# Nanobody design against a RelE/ParE family toxin

The target is a type II toxin-antitoxin system RelE/ParE family toxin from Endozoicomonas.

Target sequence: MKVRLSVAARDDYRKIATYLDEHCPAVTDRILDTLKFNLDRLQDHPMAGNKVGRYRKIQVVGTPYVMYYLLTTSELLVVRIFHEKQKR

Starting nanobody, numbered sequentially along the chain: EVQLQASGGGLVQAGGSLRLSCAASRSISGLLFMGWYRQAPGKQRELVASIFSEDYRDYPDSVKGRFAISRDNAENTVYLQMNSLKPEDTAVYYCNTADYSGREFWGQGTQVTVSS

A model of the two together, with the target as the first chain:
């Protein structure tokens, strides 16, 4: 299944990278590589995330980030990438 | 706990418009998504619109171009603008949401009836 990021999710990725470079530069590459690895795994395991309404939620293990995505007939669209402590 | 109140349904002639409202009991900026579903008698509940966070909107082909979801954070309300209504749009319409822990909440339905 093809994986695509929404405009908002691409923006989330860039903001995560900027934040890490400013505050935790020693871990930036590891966290971003882990995000990319989990995006690649979703191509093969699109049902891995837990359902929340129309969407699915998957924790990116080894990082404090969560990916929210949805499935269509032919693609997986990542809609947002949030910090796990995102405001309730 | 999130309480949702759906309103705005009614009887309308084919080709007409309605706007549904879904008022939330807490700030919608703290909710993961807001969605609208409908259920006609004898049919499964189906998605008609959702808005994730503040910018991603999703619609099935059956309503795309006719229905539009929007949000008003100041009023804690999400709207469904329904244009060019058809008799097959007749259903009870429900709104739902989820918090960031993944708990879902549903409103009571509002009836939409489209006459030919």
């Amino acid at each position: 299944m093809k994986v695509r990021l929404s405009v908002a999710a691409r923006d989330d990725y860039r903001k995560i990278a900027t934040y890490l470079d400013e505050h935790c530069p020693a871990v930036t590459d590891r966290i971003l590589d882990t995000l990319k690895f989990n995006l690649d795994r979703l191509q093969d395991h699109p049902m891995a995330g837990n359902k929340v309404g129309r969407y699915r939620k998957i924790q990116v293990v080894g990082t404090p980030y969560v990916m929210y995505y949805l499935l269509t007939t032919s693609e997986l669209l990542v809609v947002r990438i949030f910090h796990e402590k995102q405001k309730r | 706990e999130v309480q949702l109140q759906a309103s705005g349904g009614g009887l309308v002639q084919a080709g007409g418009s309605l706007r549904l409202s879904c008022a939330a009991s807490r700030s919608i900026s703290g909710l993961l998504f807001m969605g609208w579903y409908r259920q006609a008698p004898g049919k499964q509940r189906e998605l008609v619109a959702s808005i994730f966070s503040e910018d991603y909107r999703d619609y099935p082909d059956s309503v795309k171009g006719r229905f539009a979801i929007s949000r008003d954070n100041a009023e804690n309300t999400v709207y469904l603008q329904m244009n060019s209504l058809k008799p097959e749009d007749t259903a009870v319409y429900y709104c739902n949401t989820a918090d960031y822990s993944g708990r879902e909440f549903w409103g009571q339905g509002t009836q939409v009836t489209v006459s030919s």

All structures are modelled, and every binding outcome is a prediction drawn from them, not a measurement.

## Round 1: Y100D, G102N

Both mutations sit in the binder's CDR3. Y100 lies against target F82 and K87 and makes a backbone hydrogen bond to K57, while G102 grazes target V52.

Relative to the starting design, the pair makes a better predicted binder and becomes the parent, the design on which later mutations are made. D100 keeps the backbone bond, rests against target K57 and hydrogen-bonds to Y68. N102 meets target K51 and bonds to the backbone of target G53, which binder E104 releases. Elsewhere, binder D55 gains a salt bridge to target R80. Polar groups may suit this lysine-rich patch, but neither mutation is isolated.

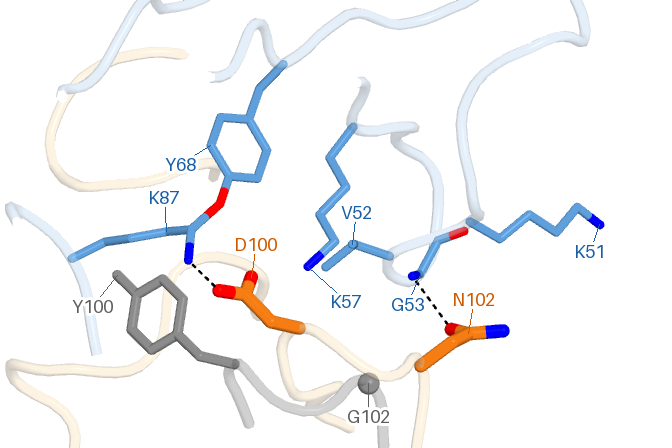
Y100D and G102N near target K51, G53, K57 and Y68, with old side chains in gray, new ones in orange and target residues in blue. The close-ups each come from a single predicted structure, whose polar contacts are dashed; the text counts only contacts that most of the models share.

## Round 2: L32T

Binder L32, in CDR1, rests against target Y68.

Against the parent, L32T is logged as far worse in predicted binding. The model finds no reliable placement for the variant. Threonine is shorter and more polar than leucine, so this parent may depend on the lost nonpolar contact.

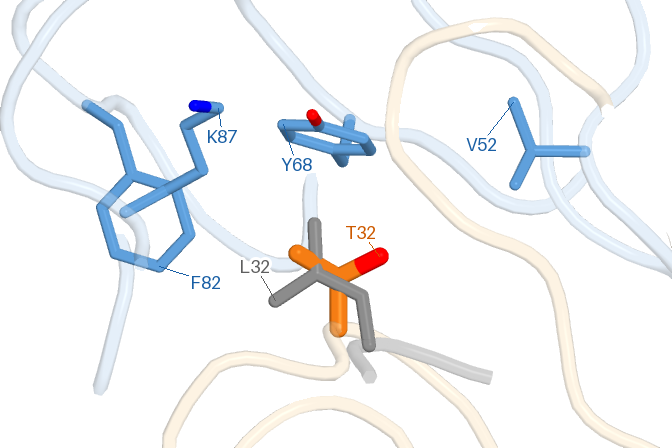
L32T with target V52, Y68, F82 and K87.

## Round 3: F52Y

Binder F52, in CDR2, nestles among target Y55, Y68, V79 and R80, all on strands.

In summary, F52Y is a predicted setback, and its binding position is uncertain. The only addition is a hydroxyl, which probably costs space or desolvation energy in this largely hydrophobic site.

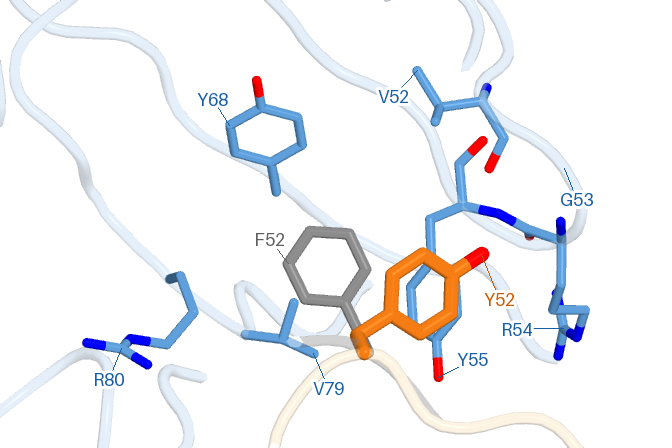
F52Y with target Y55, Y68, V79 and R80.

## Round 4: L32V, S50M, F52W

Binder L32 touches target Y68, and binder S50, in CDR2, hydrogen-bonds to target Y55. Binder F52 occupies the site lined by both tyrosines.

With these mutations, recognition of the target is expected to deteriorate sharply. No dependable complex emerges. Valine shortens a contact, methionine removes a hydrogen-bonding hydroxyl and tryptophan may crowd the site; any could be responsible.

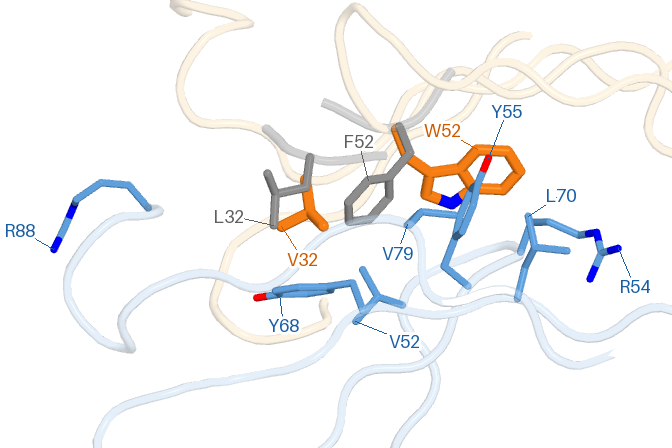
F52W and L32V with target Y55, Y68, L70 and V79.

## Round 5: L32T, S53G

Binder L32 leans on target Y68, while binder S53, in CDR2, only brushes target R80 and F82.

The variant is predicted to bind far less tightly than the parent, and it has no well-defined docking position. L32T alone already gives a large loss, so glycine evidently fails to rescue it here. Glycine's own effect remains unknown.

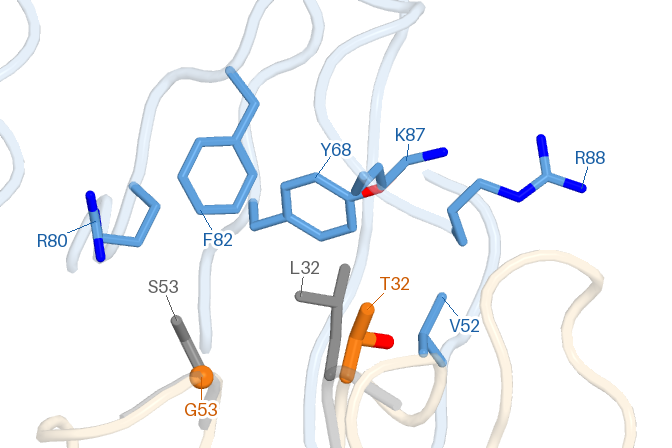
L32T and S53G with target Y68, R80, F82 and R88.

## Round 6: F52M, D55E

Both positions are in the binder's CDR2. F52 sits between target Y55, Y68, V79 and R80, and D55 pairs with the charge of that arginine.

Relative to the parent, these mutations make a poorer predicted binder, with no trustworthy arrangement on the target. Methionine gives up the flat ring, and glutamate holds its charge farther out. Either could spoil the fit.

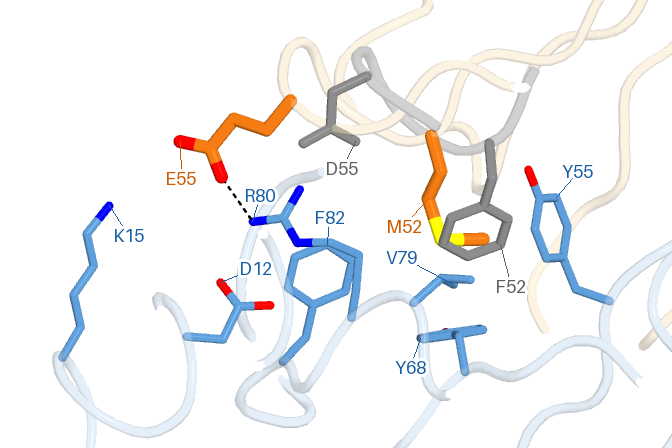
F52M and D55E with target Y55, Y68, V79 and R80.

## Round 7: D55V, D100N

Binder D55 forms a salt bridge with target R80. Binder D100 hydrogen-bonds to target Y68 and engages K57, partly through a backbone bond.

The pair is logged as far worse than the parent in predicted binding, and the model cannot settle on a complex. Both mutations remove negative charge opposite a basic surface, a plausible cause, though their shares cannot be separated.

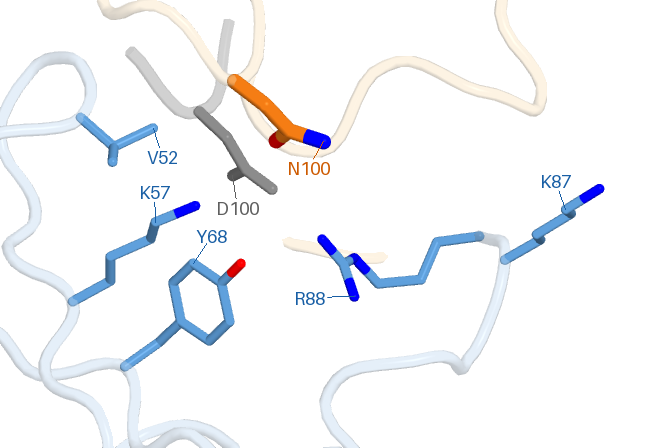
D100N with target K57, Y68, K87 and R88.

## Round 8: L32T, S50D, D55G

Binder L32 contacts target Y68, S50 hydrogen-bonds to target Y55, and D55 pairs with target R80.

Taken together, the mutations are a predicted improvement, and this variant becomes the parent. D50 lies against target R54 and Y55, adding a salt bridge to the arginine while keeping the bond to the tyrosine. Binder T32 and G55 make only faint contacts, and the bridge to target R80 is gone. Binder F52 now also reaches target F82, and binder F33 and A98 meet target V52.

The new charge pair may outweigh the losses, but no variant isolates it. L32T, so costly alone, is accommodated in this company.

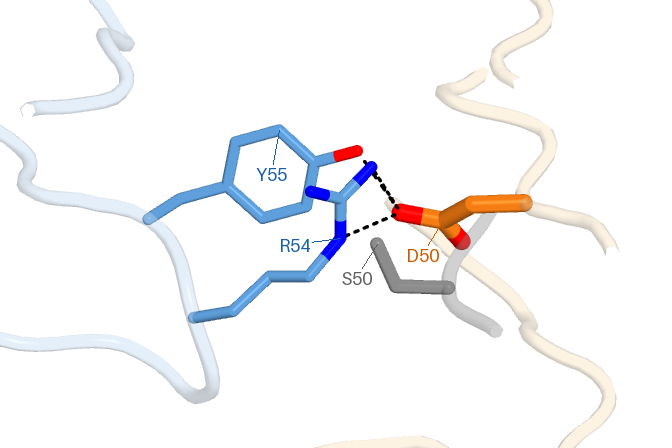
S50D with target R54 and Y55.

## Round 9: F52Y

In the current parent, binder F52 touches target Y55, Y68, V79, R80 and F82.

With tyrosine here, recognition is expected to deteriorate severely. The variant again lacks a credible bound position. A loss in two different backgrounds suggests that the site itself disfavors the hydroxyl.

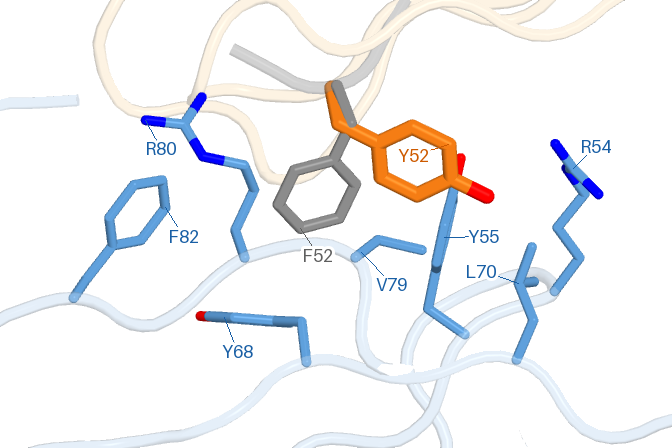
F52Y with target Y55, Y68, V79, R80 and F82.

## Round 10: S29H, D58Q

Binder S29, in CDR1, has no consistent contact with the target. Binder D58, in CDR2, forms a salt bridge with target R54.

The variant is predicted to bind much less tightly than the parent. H29 only skims target K87, and Q58 hardly meets target R54 and L70. Binder F33 gains contact with target G53. Losing the charge pair is the likeliest cause, although histidine may contribute.

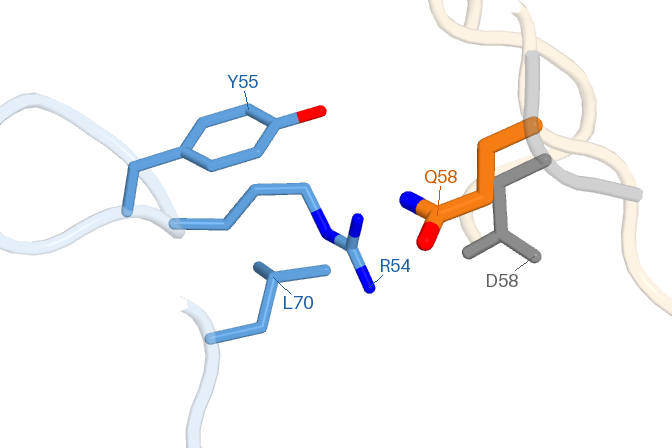
D58Q with target R54, Y55 and L70.

## Round 11: S53G

The binder's S53 now hydrogen-bonds to the backbone of R88, the last residue of the target sequence.

Relative to the parent, S53G makes a far better predicted binder and is carried forward. The glycine itself scarcely touches target R80 and R88, but binder S29 and framework R71 both gain hydrogen bonds to the R88 backbone. Binder D100 trades a salt bridge with target K57 for a backbone bond to it, while binder A98 and N102 lose contact with target V52 and K51, respectively.

Removing the side chain probably lets the target's tail settle against the binder. With round 5 in mind, the benefit may depend on the round 8 changes at binder positions 50 and 55.

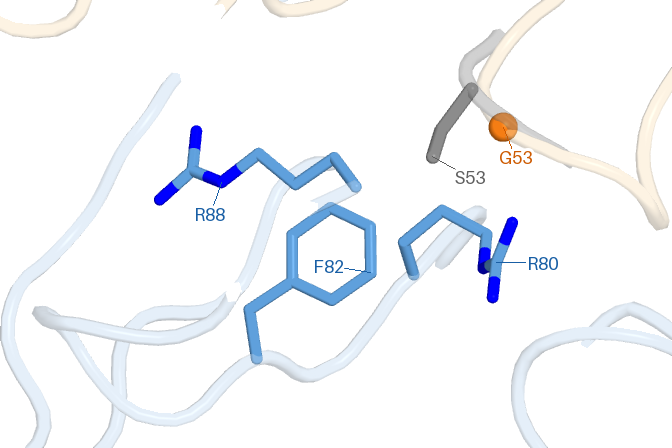
S53G with target R80, F82 and R88.

## Round 12: L31N, F33M, N102I

In the binder's CDR1, L31 grazes target R88, and F33 lies against target V52 and Y55. Binder N102 also touches target V52.

The trio is logged as far worse than the parent in predicted binding, with no convincing placement. Losing the F33 ring may weaken the hydrophobic center of the interface, but the other mutations could matter as much.

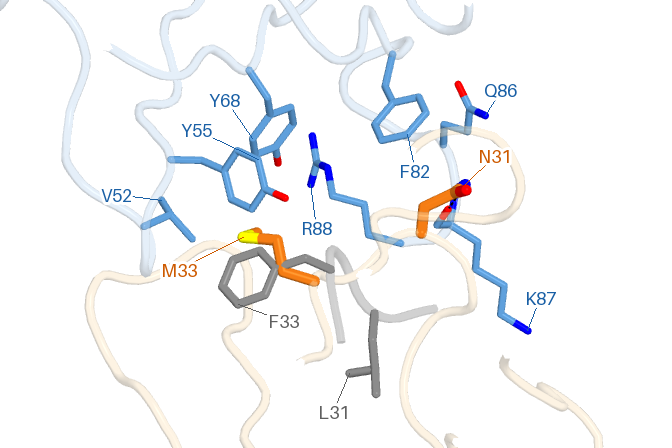
F33M and L31N with target V52, Y55 and R88.

## Round 13: S29W, G53Y, E104S

Binder S29 shares a backbone-to-backbone hydrogen bond with target R88, and binder G53 sits loosely near target R80 and R88. Binder E104, in CDR3, touches target G53.

Overall, this set is a large predicted setback. W29 keeps the backbone bond and lies against target K87 and R88, Y53 meets target F82 and R88, and S104 has no lasting contact. Binder R71 loses its bond to target R88, and binder D100 reverts to a salt bridge with target K57. The added rings may displace the tail, undoing part of the round 11 arrangement, though E104S could share the blame.

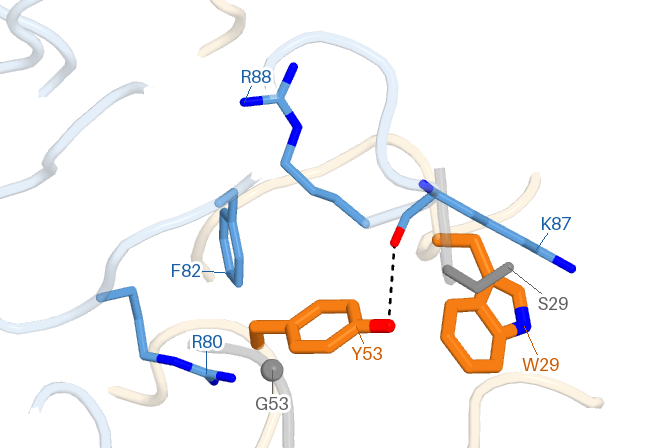
G53Y and S29W with target F82, K87 and R88.

## Round 14: G55Q, N102M

Binder G55 lies at the fringe of target A8 and R80, and binder N102 rests on target V52.

With both mutations, recognition is expected to deteriorate greatly. Q55 comes near target A8, D11, D12, K15 and R80 without engaging any firmly, while M102 spreads across target N50, V52 and K57. These contacts do not explain the loss. One possibility is that the binder's CDR2 needs glycine's backbone freedom.

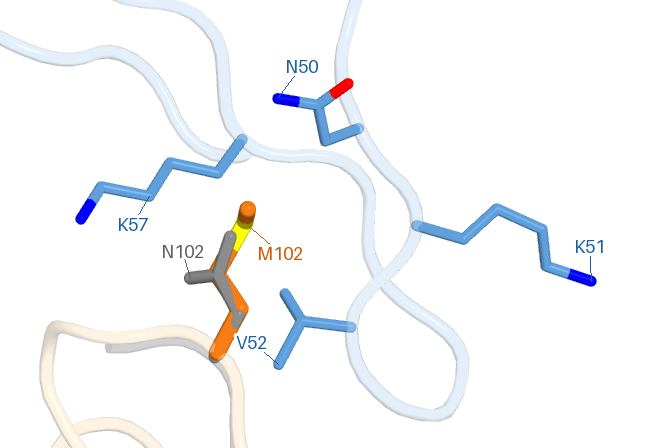
N102M with target N50, K51, V52 and K57.

## Round 15: D50S, D100Y, N102G

These mutations restore three starting residues. Binder D50 pairs with target R54 and hydrogen-bonds to target Y55. Binder D100 has a backbone bond to target K57 and a salt bridge to R88, and binder N102 touches target V52.

The variant is predicted to bind far less tightly than the parent, and its position on the target is unresolved. Stripping acidic partners from the target's arginines is a likely reason, although no reversion is tested alone.

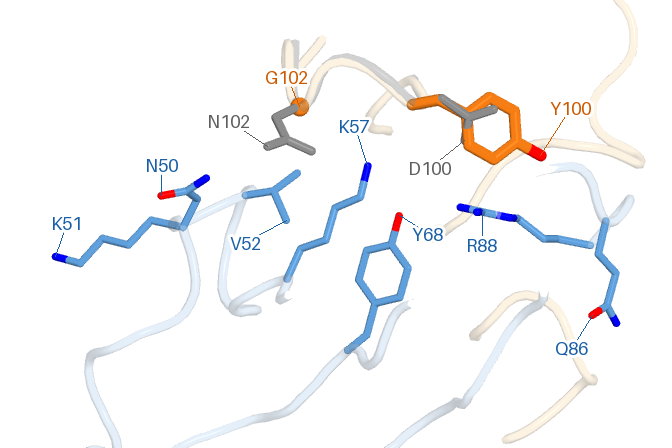
D100Y and N102G with target V52, K57, Y68 and R88.

## Round 16: D50W, F52R, N102M

Binder D50 engages target R54 and Y55, and binder N102 contacts target V52. Binder F52 fills its hydrophobic site and makes a backbone hydrogen bond to target R80.

Relative to the parent, the trio makes a much poorer predicted binder, for which no reliable complex is found. Tryptophan cannot form the salt bridge, and arginine would bring positive charge into a nonpolar site beside target R80. Either could account for the loss, and methionine may add to it.

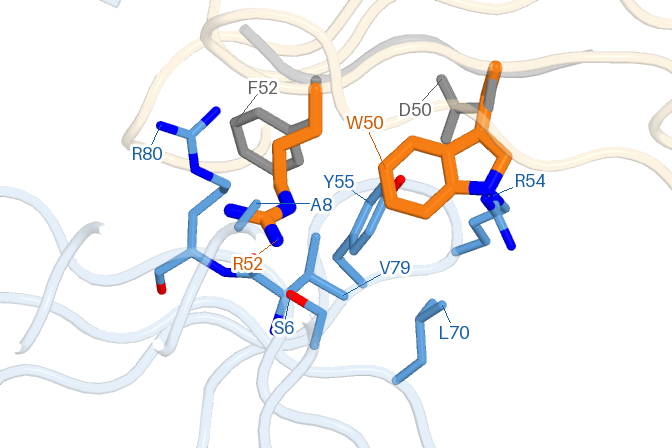
F52R and D50W with target R54, Y55, V79 and R80.

## Round 17: T32I, N102L

Binder T32 now rests against target Y68, and binder N102 against target V52.

The pair is logged as worse than the parent in predicted binding. I32 and L102 keep the same partners, while binder D100 loses its backbone bond to target K57. The more hydrophobic side chains find nothing new to touch and may nudge CDR3 out of place.

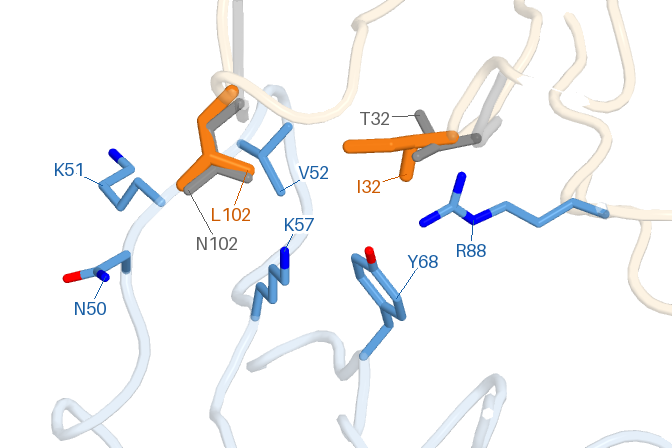
N102L and T32I with target V52, K57 and Y68.

## What the target wants from a binder

The best design is the round 11 variant, carrying L32T, S50D, S53G, D55G, Y100D and G102N. Its interface is modelled with confidence, and it is predicted to bind far better than the starting nanobody.

Final sequence: EVQLQASGGGLVQAGGSLRLSCAASRSISGLTFMGWYRQAPGKQRELVADIFGEGYRDYPDSVKGRFAISRDNAENTVYLQMNSLKPEDTAVYYCNTADDSNREFWGQGTQVTVSS

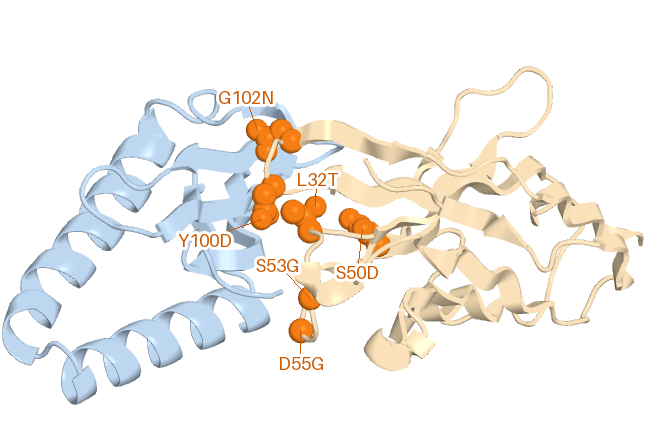
The whole final complex, with the target in pale blue, the binder in pale orange and side chains that differ from the start as orange spheres.

The predictions favor an aromatic center flanked by acidic residues. Binder F52 fills the site formed by target Y55, Y68, V79, R80 and F82, and every variant replacing it fares worse, even with tyrosine alone. Binder F33 covers target V52 and Y55, supported nearby by Y56 on target S6 and V79. Around this center, binder D50 and D58 pair with target R54, and binder D100 pairs with target R88 while bonding to K57 through the backbone.

The predictions also favor leaving room. Glycine at binder position 53 is the only isolated gain, apparently letting binder S29 and R71 hold the backbone of the target's tail. Glycine at binder position 55, threonine at 32 and asparagine at 102 work in combination, though threonine is costly alone in an earlier parent.

The changes to avoid, on these predictions, are replacing binder F52, removing the aspartates that face target R54 and R88, crowding the tail with large rings, and putting larger hydrophobic residues at binder position 102. All but the first rest on combined mutations and are less certain.